Nanobody side chains at a helical face of acyl carrier protein

The site on acyl carrier protein posed a problem of mixed chemistry: small and hydrophobic helical side chains lay beside carboxylates and amides. A binder had to cover the nonpolar surface without burying polar groups unpaired. All structures and binding effects described here came from computation, not measurement.

Target sequence: MNREQIFALICAHLADELEVNPGAIRESTRFKEDLEADSLDLYTLVQELEDNCAVKISDEQAAKILTVGEAVEFVLANSAHVDRSQQPPARTSQGSDPE

Starting nanobody: QVKLEESGGGLVQAGGSLRLSCAASGRTFDILLTGWFRQTPGKERELVAAIYRIGGYTHYADSVKGRFTISRDNAKSTVYLQMNSLKPEDTAVYYCAASTPDTFGFYWGPGTQVTVSS

Co-folded model of the target and the binder:
Amino acid sequence: MNREQIFALICAHLADELEVNPGAIRESTRFKEDLEADSLDLYTLVQELEDNCAVKISDEQAAKILTVGEAVEFVLANSAHVDRSQQPPARTSQGSDPE
Amino acid sequence: QVKLEESGGGLVQAGGSLRLSCAASGRTFDILLTGWFRQTPGKERELVAAIYRIGGYTHYADSVKGRFTISRDNAKSTVYLQMNSLKPEDTAVYYCAASTPDTFGFYWGPGTQVTVSS
């Protein structure tokens, strides 16, 4: 997946979970300050990232995921690990799995 | 699972119009987002327009705002892209995409070619 696709996915999940307008979301949008996400919402977001990327998120990594753009960066950095096992891969991929 | 099939592509003169359809089948109730992406050879797919399950909110790329309209017919499980005032720059393969809460990714249609001649 590319950056634009990941951003659209994250916006769709946030809109559904937080009942917010996804059209107002930007990469600079802050989960806590701008979307009013509480501790449970943030925990849920981290768990979704771990599950979908098939990785464990350390406390240090979680502390760096404060904006939508930072969540996009996390998925970009980790999607090469997990892309082909997570979804029907070959039809949607543009050939950017391994380096 | 969700299956997507696009239709309505073809050849059109600049300034003309086309209407793309994306028929969804399978577990369509769970779709959070249906979008249209487009791709030219050697480039990444770019988002053109999206419609969300929540509130029917829509999003458009700046390059198509005011010319393209995305809409949804829930009874037919079909999403439409009305493309007006077409330009040669709109020439691409157009893909329908849908996301569900079960997977962090998209289901994709096979794509439909849109060619805008000058």

Numbering runs sequentially along each chain and follows no antibody scheme. In the starting model, the nanobody's CDR1 and CDR2 lay over the target's helix from Ala8 to Asp16 and the nearby Pro22. CDR3 placed Phe104 among target Leu9, Ile10, His13, Asn52 and Val75, while the framework met the target's N-terminal end. Every replacement was made in the nanobody and compared with the current lead, initially this design.

Step 1. Ile54 to Val in CDR2, with Pro101 to Arg and Asp102 to Gly in CDR3, was predicted to stabilize the complex and became the current lead. The pose shifted. Where proline had only grazed target His13, Arg101 formed a salt bridge with target Asp16, taking over from the binder's Arg53. Val54 kept target Ala15 and exchanged Asp16 for Pro22, and the binder's Thr103 gained a backbone hydrogen bond to target His13. Removing the unpaired Asp102 may also have suited this acidic target, though the effects were not separated.

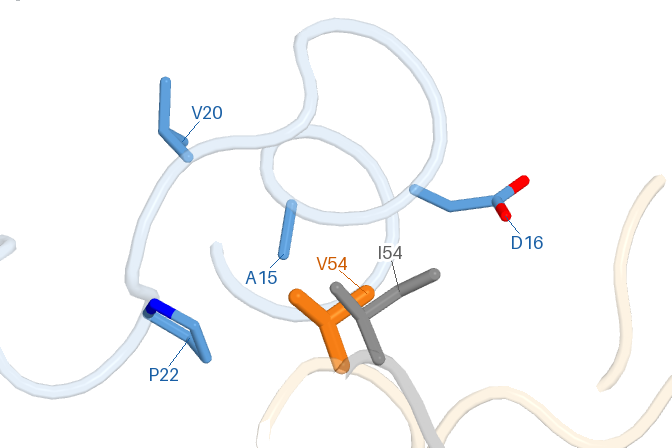
Ile54 to Val beside target Ala15, Asp16, Val20 and Pro22, with the old side chain gray, the new one orange and target residues blue. Each close-up shows one of several predicted models, with close polar atoms joined by dashes; a bond that most other predictions lack is treated as absent in the text.

Step 2. Leu32 to Val in CDR1, with Tyr52 to Leu and Tyr57 to Phe in CDR2, was expected to hurt greatly. No reliable binding arrangement emerged. In the lead, Leu32 had covered target Ala12, His13 and Asp16, and the tyrosines had flanked target Pro22. Shortening one side chain and removing a ring may have left too little coverage.

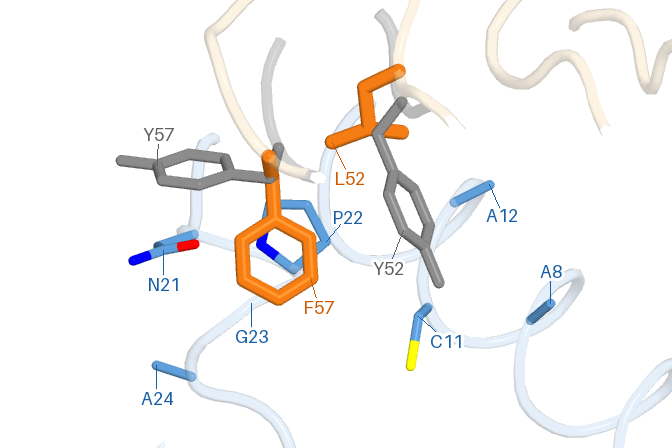
Tyr57 to Phe and Tyr52 to Leu, overlaid on the earlier pose near target Cys11, Ala12, Asn21 and Pro22.

Step 3. Replacing Leu32 with Pro and Phe104 with Asp was predicted to destabilize the complex severely, leaving its geometry uncertain. Phe104 had nestled against target Met1, Leu9 and Ile10, where a carboxylate would be costly to bury. Proline could also have distorted CDR1.

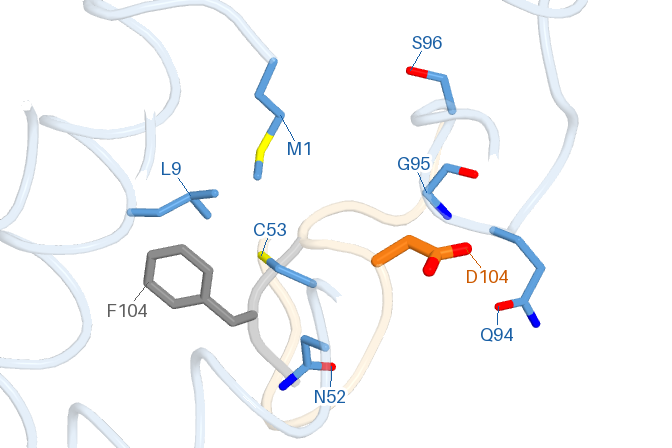
Phe104 to Asp, superposed on the earlier pose beside target Met1, Leu9 and Asn52.

Step 4. Three CDR3 replacements, Ser99 to Arg, Phe104 to Tyr and Phe106 to Tyr, were expected to hurt badly. The variant could not be placed with confidence. Both phenylalanines had rested on target Leu9, so the added hydroxyls may have lacked partners. Arginine also demanded far more room than Ser99, which had only skimmed target Leu9 and His13.

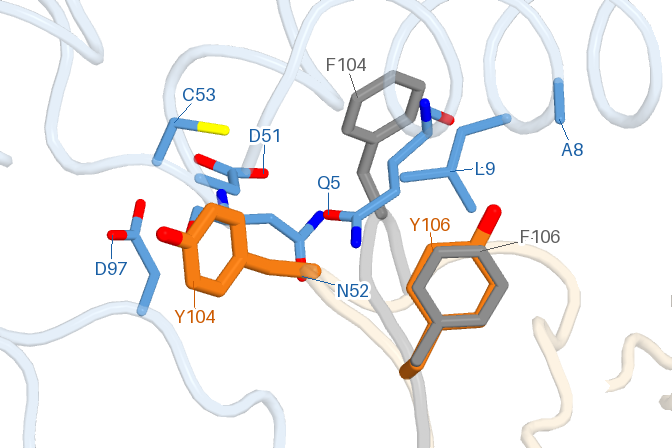
Phe104 to Tyr and Phe106 to Tyr, set on the earlier pose near target Gln5, Leu9 and Asn52.

Step 5. Phe104 to Leu with Gly105 to Ala left predicted stability about the same, and the lead was retained. Leucine kept target Leu9, His13 and the backbone hydrogen bond to target Asn52, but lost Met1 and Ile10. Ala105 made little contact. New hydrogen bonds to target His13, from the binder's Ser99 and Thr100 backbone, may have offset the reduced packing.

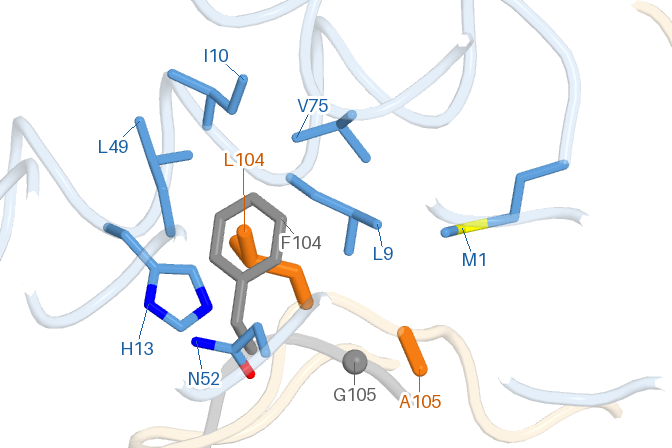
Phe104 to Leu and Gly105 to Ala with target Met1, Leu9, Ile10, His13 and Asn52.

Step 6. Tyr52 to Asn, Phe104 to Asn and Phe106 to Ser together were predicted to destabilize the complex greatly. No dependable pose was found. Small polar groups replaced the rings that had covered target Ala12, Pro22, Leu9 and Ile10, which probably removed much of the hydrophobic drive for association.

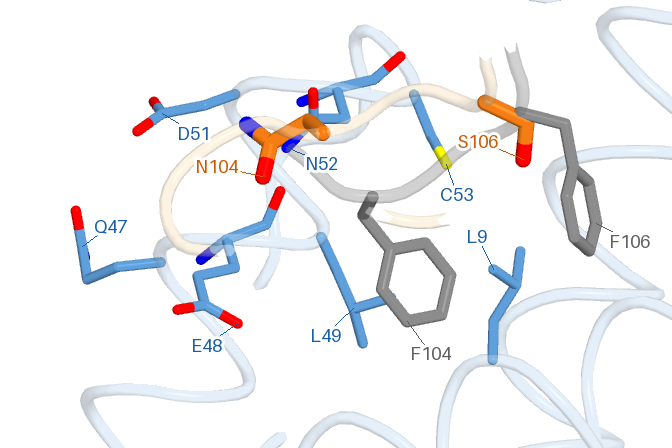
Phe104 to Asn and Phe106 to Ser, overlaid on the earlier pose near target Leu9, Leu49 and Asn52.

Step 7. For Leu33 to Pro in CDR1 with Arg101 to Lys, the expectation was substantial harm. The docking arrangement was unresolved. Leu33 had covered target Ala8 and Ala12, and proline would have shortened that reach while restricting the backbone. Lysine kept the charge that had paired with target Asp16, though not arginine's geometry. Either change could have been responsible.

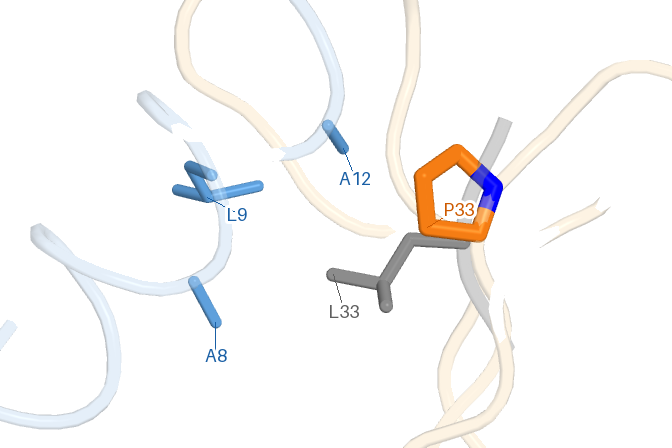
Leu33 to Pro, superposed on the earlier pose beside target Ala8, Leu9 and Ala12.

Step 8. Tyr52 to Trp with Phe104 to Leu was expected to hurt markedly. Tryptophan kept target Cys11, Ala12 and Pro22 and added packing and a hydrogen bond at target Ala8, on its backbone. Leu104 lost target Met1, and the pose moved. The contacts did not explain so large a loss. Since Leu104 had been tolerated alongside Ala105 in step 5, the bulky indole was the likelier cause.

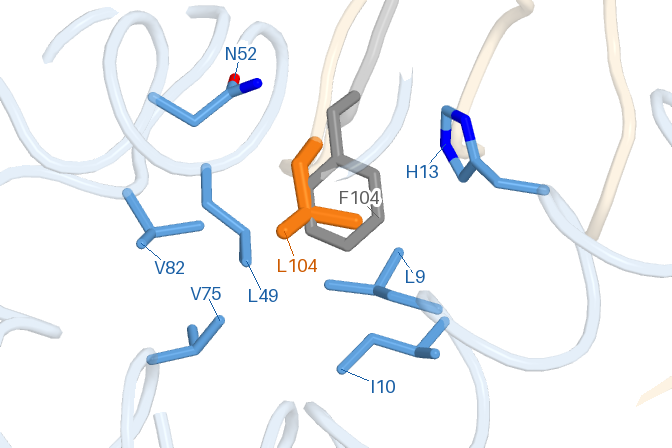
Phe104 to Leu among target Leu9, Ile10, His13, Leu49 and Asn52.

Step 9. Changing both Leu32 and Arg101 to His was predicted to be strongly destabilizing, and no convincing complex resulted. Both original residues had contacted target Asp16. Histidine, shorter than arginine and mostly neutral, was probably a poor substitute in the salt bridge, and it also made position 32 more polar.

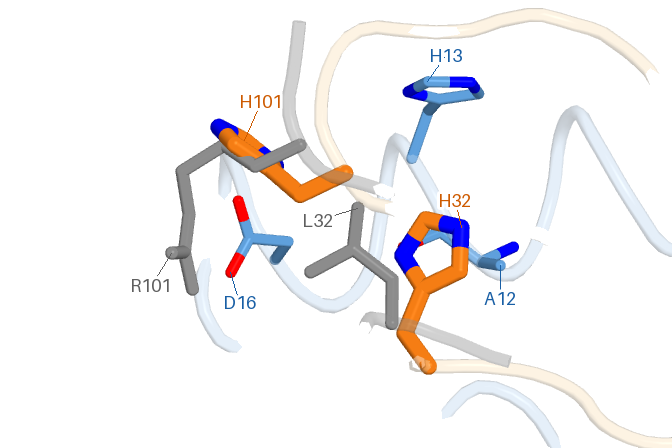
Leu32 to His and Arg101 to His near target Ala12, His13 and Asp16.

Step 10. Leu32 to Arg with Tyr52 to Phe was expected neither to help nor to hurt appreciably, so the lead stood. Arg32 preserved leucine's contacts and added a salt bridge to target Glu48. Phe52 covered target Cys11, Ala12 and Pro22 as tyrosine had, suggesting that the hydroxyl was dispensable. The pose shifted and the binder's Thr103 lost its hydrogen bond to target His13, perhaps cancelling any gain.

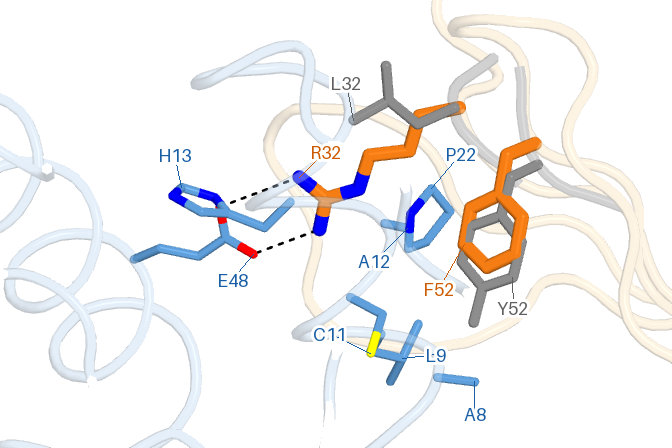
Tyr52 to Phe and Leu32 to Arg with target Ala12, His13, Pro22 and Glu48.

Step 11. Leu33 to Met with Gly105 to Tyr was predicted to stabilize the complex, and both entered the current lead. Met33 kept target Ala12 but lost Ala8, while Tyr105 only brushed target Met1 and Leu9. In the adjusted pose, the binder's Val54 gained target Glu19 and its Tyr52 lost target Cys11. These contacts offered no clear explanation, although replacing glycine may have stiffened CDR3.

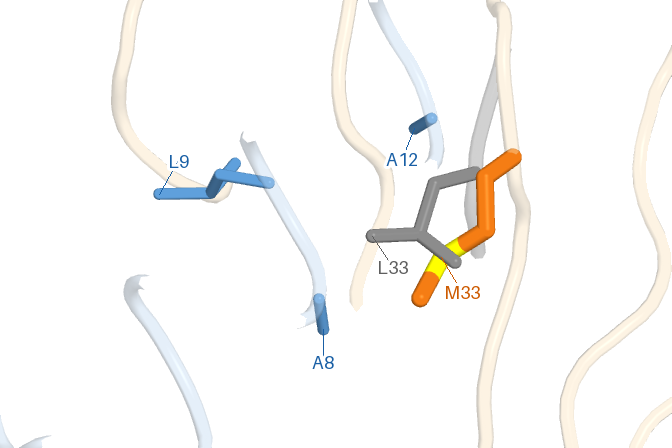
Leu33 to Met beside target Ala8, Leu9 and Ala12.

Step 12. A large destabilization was predicted for Tyr52 to Pro with Tyr57 to Ser. The binder had no well-defined placement. The two rings had covered target Ala12, Asn21 and Pro22, and neither small replacement seemed able to supply that surface. Proline may also have strained CDR2.

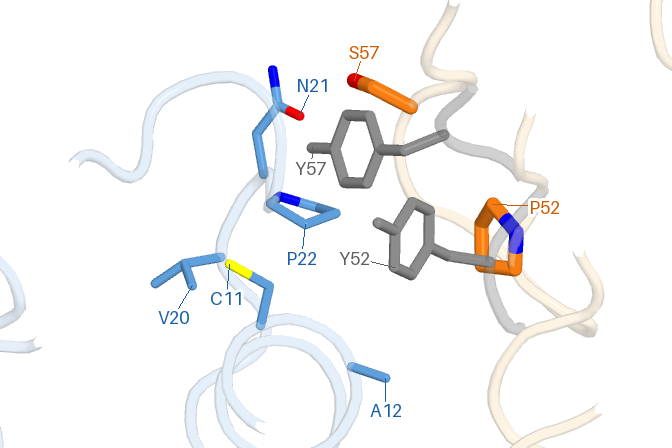
Tyr57 to Ser and Tyr52 to Pro, set on the earlier pose near target Ala12, Asn21 and Pro22.

Step 13. Phe106 to Leu and Tyr107 to Leu, at the end of CDR3, were expected to hurt. Leu106 still met target Gln5 and Leu9, and position 107 had no persistent target contact before or after. The binder's Met33 and Tyr52 even gained target Ala8 and Cys11, respectively. Leucine may have covered the helix less fully, or Tyr107 may have supported the loop.

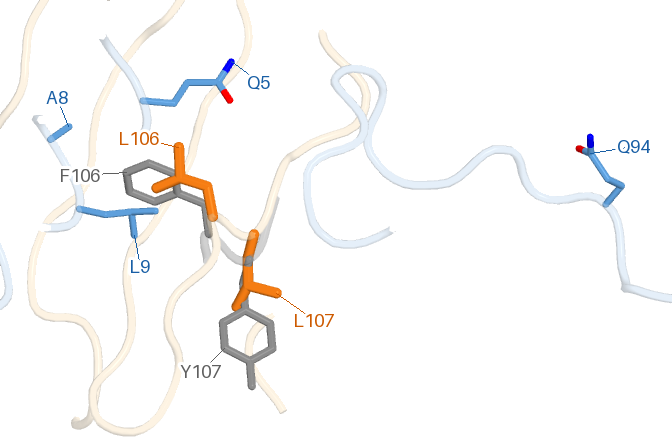
Phe106 to Leu and Tyr107 to Leu near target Gln5, Ala8 and Leu9.

Step 14. Tyr52 to Phe with Ser99 to Lys was predicted to stabilize the complex greatly, giving a new current lead. Serine had scarcely reached the target, whereas Lys99 ran along target Leu9, Ala12 and His13 and formed a salt bridge with target Glu48. Phe52 kept target Ala12 and Pro22. The binder's Gly102 gained a backbone hydrogen bond to target Asn52, while its Leu32, Thr103 and Phe104 lost their contacts with target His13. Lysine's combination of packing and charge pairing was the likelier source of the gain, though it was not tested alone.

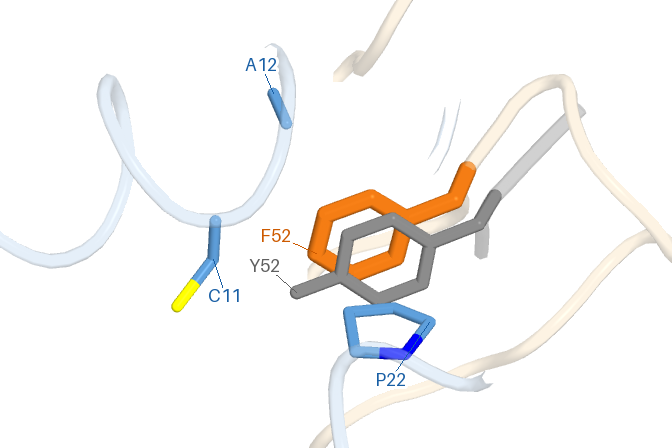
Tyr52 to Phe beside target Cys11, Ala12 and Pro22.

Step 15. Val54 to Ile with Tyr107 to Ile was expected to hurt. Despite its extra carbon, Ile54 kept only target Asp16, losing Ala15 and Glu19 as the pose shifted. Position 107 remained without a lasting contact. The binder's Gly102 gained a backbone hydrogen bond to target Glu48, which apparently did not make up for a poorer CDR2 fit or the lost tyrosine.

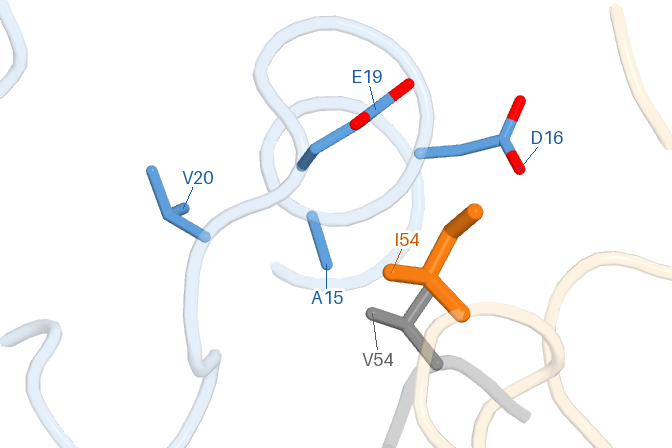
Val54 to Ile with target Ala15, Asp16, Glu19 and Val20.

Step 16. Leu32 to Thr and Phe104 to Tyr were predicted to destabilize the complex sharply. Thr32 still touched target Asp16, which regained a salt bridge with the binder's Arg53 in an altered pose. Tyr104 hydrogen-bonded to target His13 but gave up Met1, Ile6 and Val75. The hydroxyl may have drawn the ring out of its nonpolar pocket, consistent with step 4, although Thr32 could have contributed.

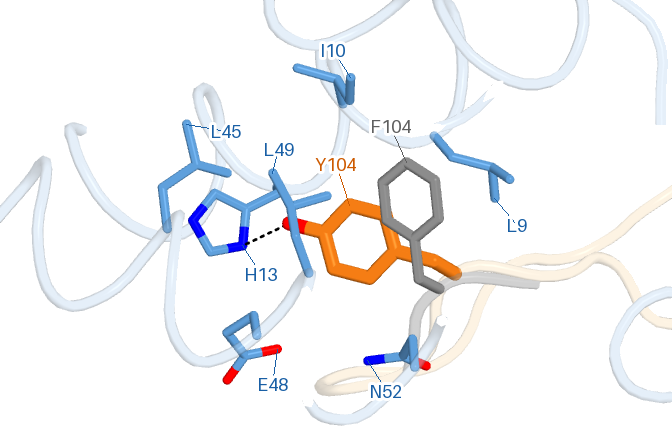
Phe104 to Tyr among target Leu9, Ile10, His13, Glu48, Leu49 and Asn52.

Step 17. Gly102 to Asp, Thr103 to Ser and Phe106 to Met were expected to hurt considerably. Position 102 lost its backbone hydrogen bond to target Asn52, and the binder's Lys99 lost target His13. Ser103 remained peripheral, and Met106 kept target Gln5 and Leu9. Aspartate may have disfavored the loop's shape or been repelled by target Glu48, and the loss of the ring at 106 could have added to the cost.

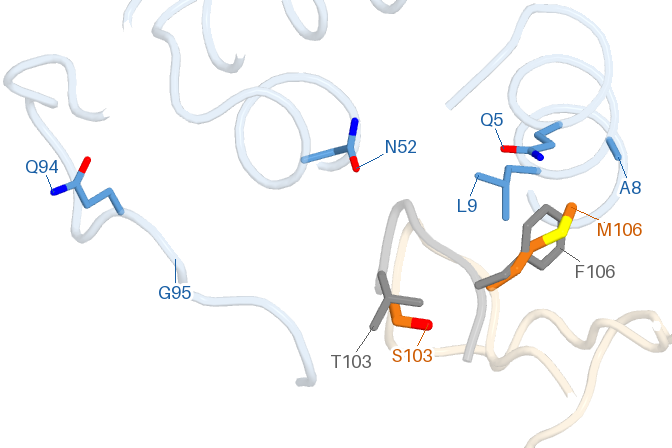
Phe106 to Met and Thr103 to Ser near target Gln5, Leu9 and Asn52.

Step 18. Val54 to Ile with Tyr57 to His was predicted to destabilize the complex. His57 retained target Asn21 and Pro22, though with a smaller, more polar ring. Ile54 kept target Asp16 and Glu19 but again lost Ala15. Together with steps 1 and 15, this suggested that valine fitted better, without isolating its effect.

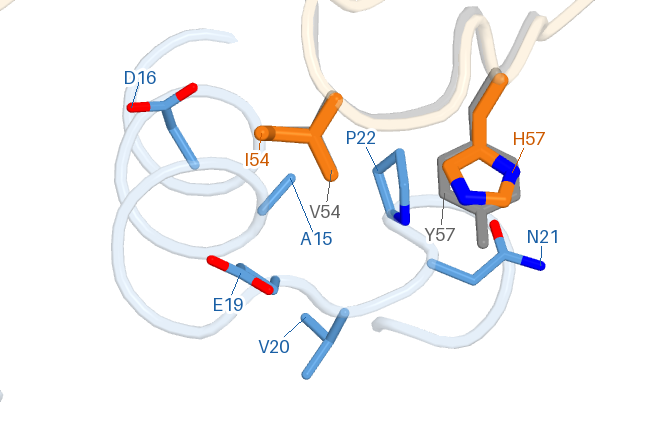
Val54 to Ile and Tyr57 to His with target Ala15, Asp16, Glu19, Asn21 and Pro22.

Step 19. Leu32 to Lys, Tyr105 to Lys and Phe106 to Tyr were expected to hurt severely. No trustworthy pose remained. Lys32 might have paired with target Asp16, leucine's former neighbor, but the other changes brought a charge and a hydroxyl to positions near target Leu9. Extra positive charge was evidently not sufficient, even on an acidic target.

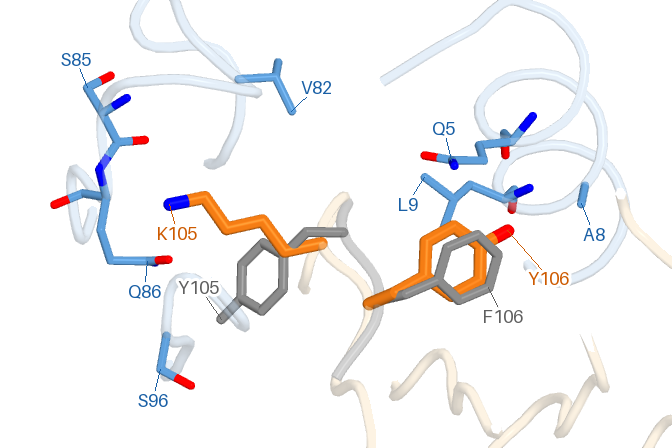
Tyr105 to Lys and Phe106 to Tyr, overlaid on the earlier pose near target Gln5, Leu9 and Gln86.

The best design overall was the lead from step 14, with a confidently modelled interface and far better predicted binding than the start. It carried Leu33 to Met, Tyr52 to Phe, Ile54 to Val, Ser99 to Lys, Pro101 to Arg, Asp102 to Gly and Gly105 to Tyr.

Final nanobody: QVKLEESGGGLVQAGGSLRLSCAASGRTFDILMTGWFRQTPGKERELVAAIFRVGGYTHYADSVKGRFTISRDNAKSTVYLQMNSLKPEDTAVYYCAAKTRGTFYFYWGPGTQVTVSS

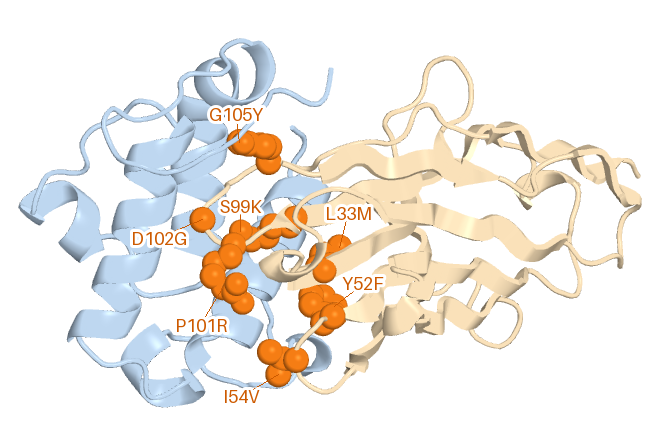
The whole final complex, with the target pale blue, the binder pale orange and side chains that differ from the start as orange spheres.

The predictions favored a hydrophobic center with positive charges placed to reach particular carboxylates. Binder Phe104 filled the pocket that included target Ile6, Leu9, Ile10, Leu49 and Val75, and Phe106 covered target Gln5 and Leu9. Binder Lys99 paired with target Glu48 and Arg101 with target Asp16, while Gly102 and Phe104 offered backbone hydrogen bonds to target Asn52. Around target Ala12, Ala15 and Pro22, the preferred binder residues were Met33, Phe or Tyr at 52, a compact Val54 and Tyr57. The unchanged framework held target Asn2, Glu4 and Gln5.

Because replacements came in groups, the cautions apply to combinations. The predictions disfavored variants with polar groups at binder positions 104 or 106, aspartate at 102, prolines at 32, 33 or 52, tryptophan or a nonaromatic residue at 52, or an aliphatic residue in place of Tyr107. They favored adding charge where it found a partner while leaving the aromatic packing intact.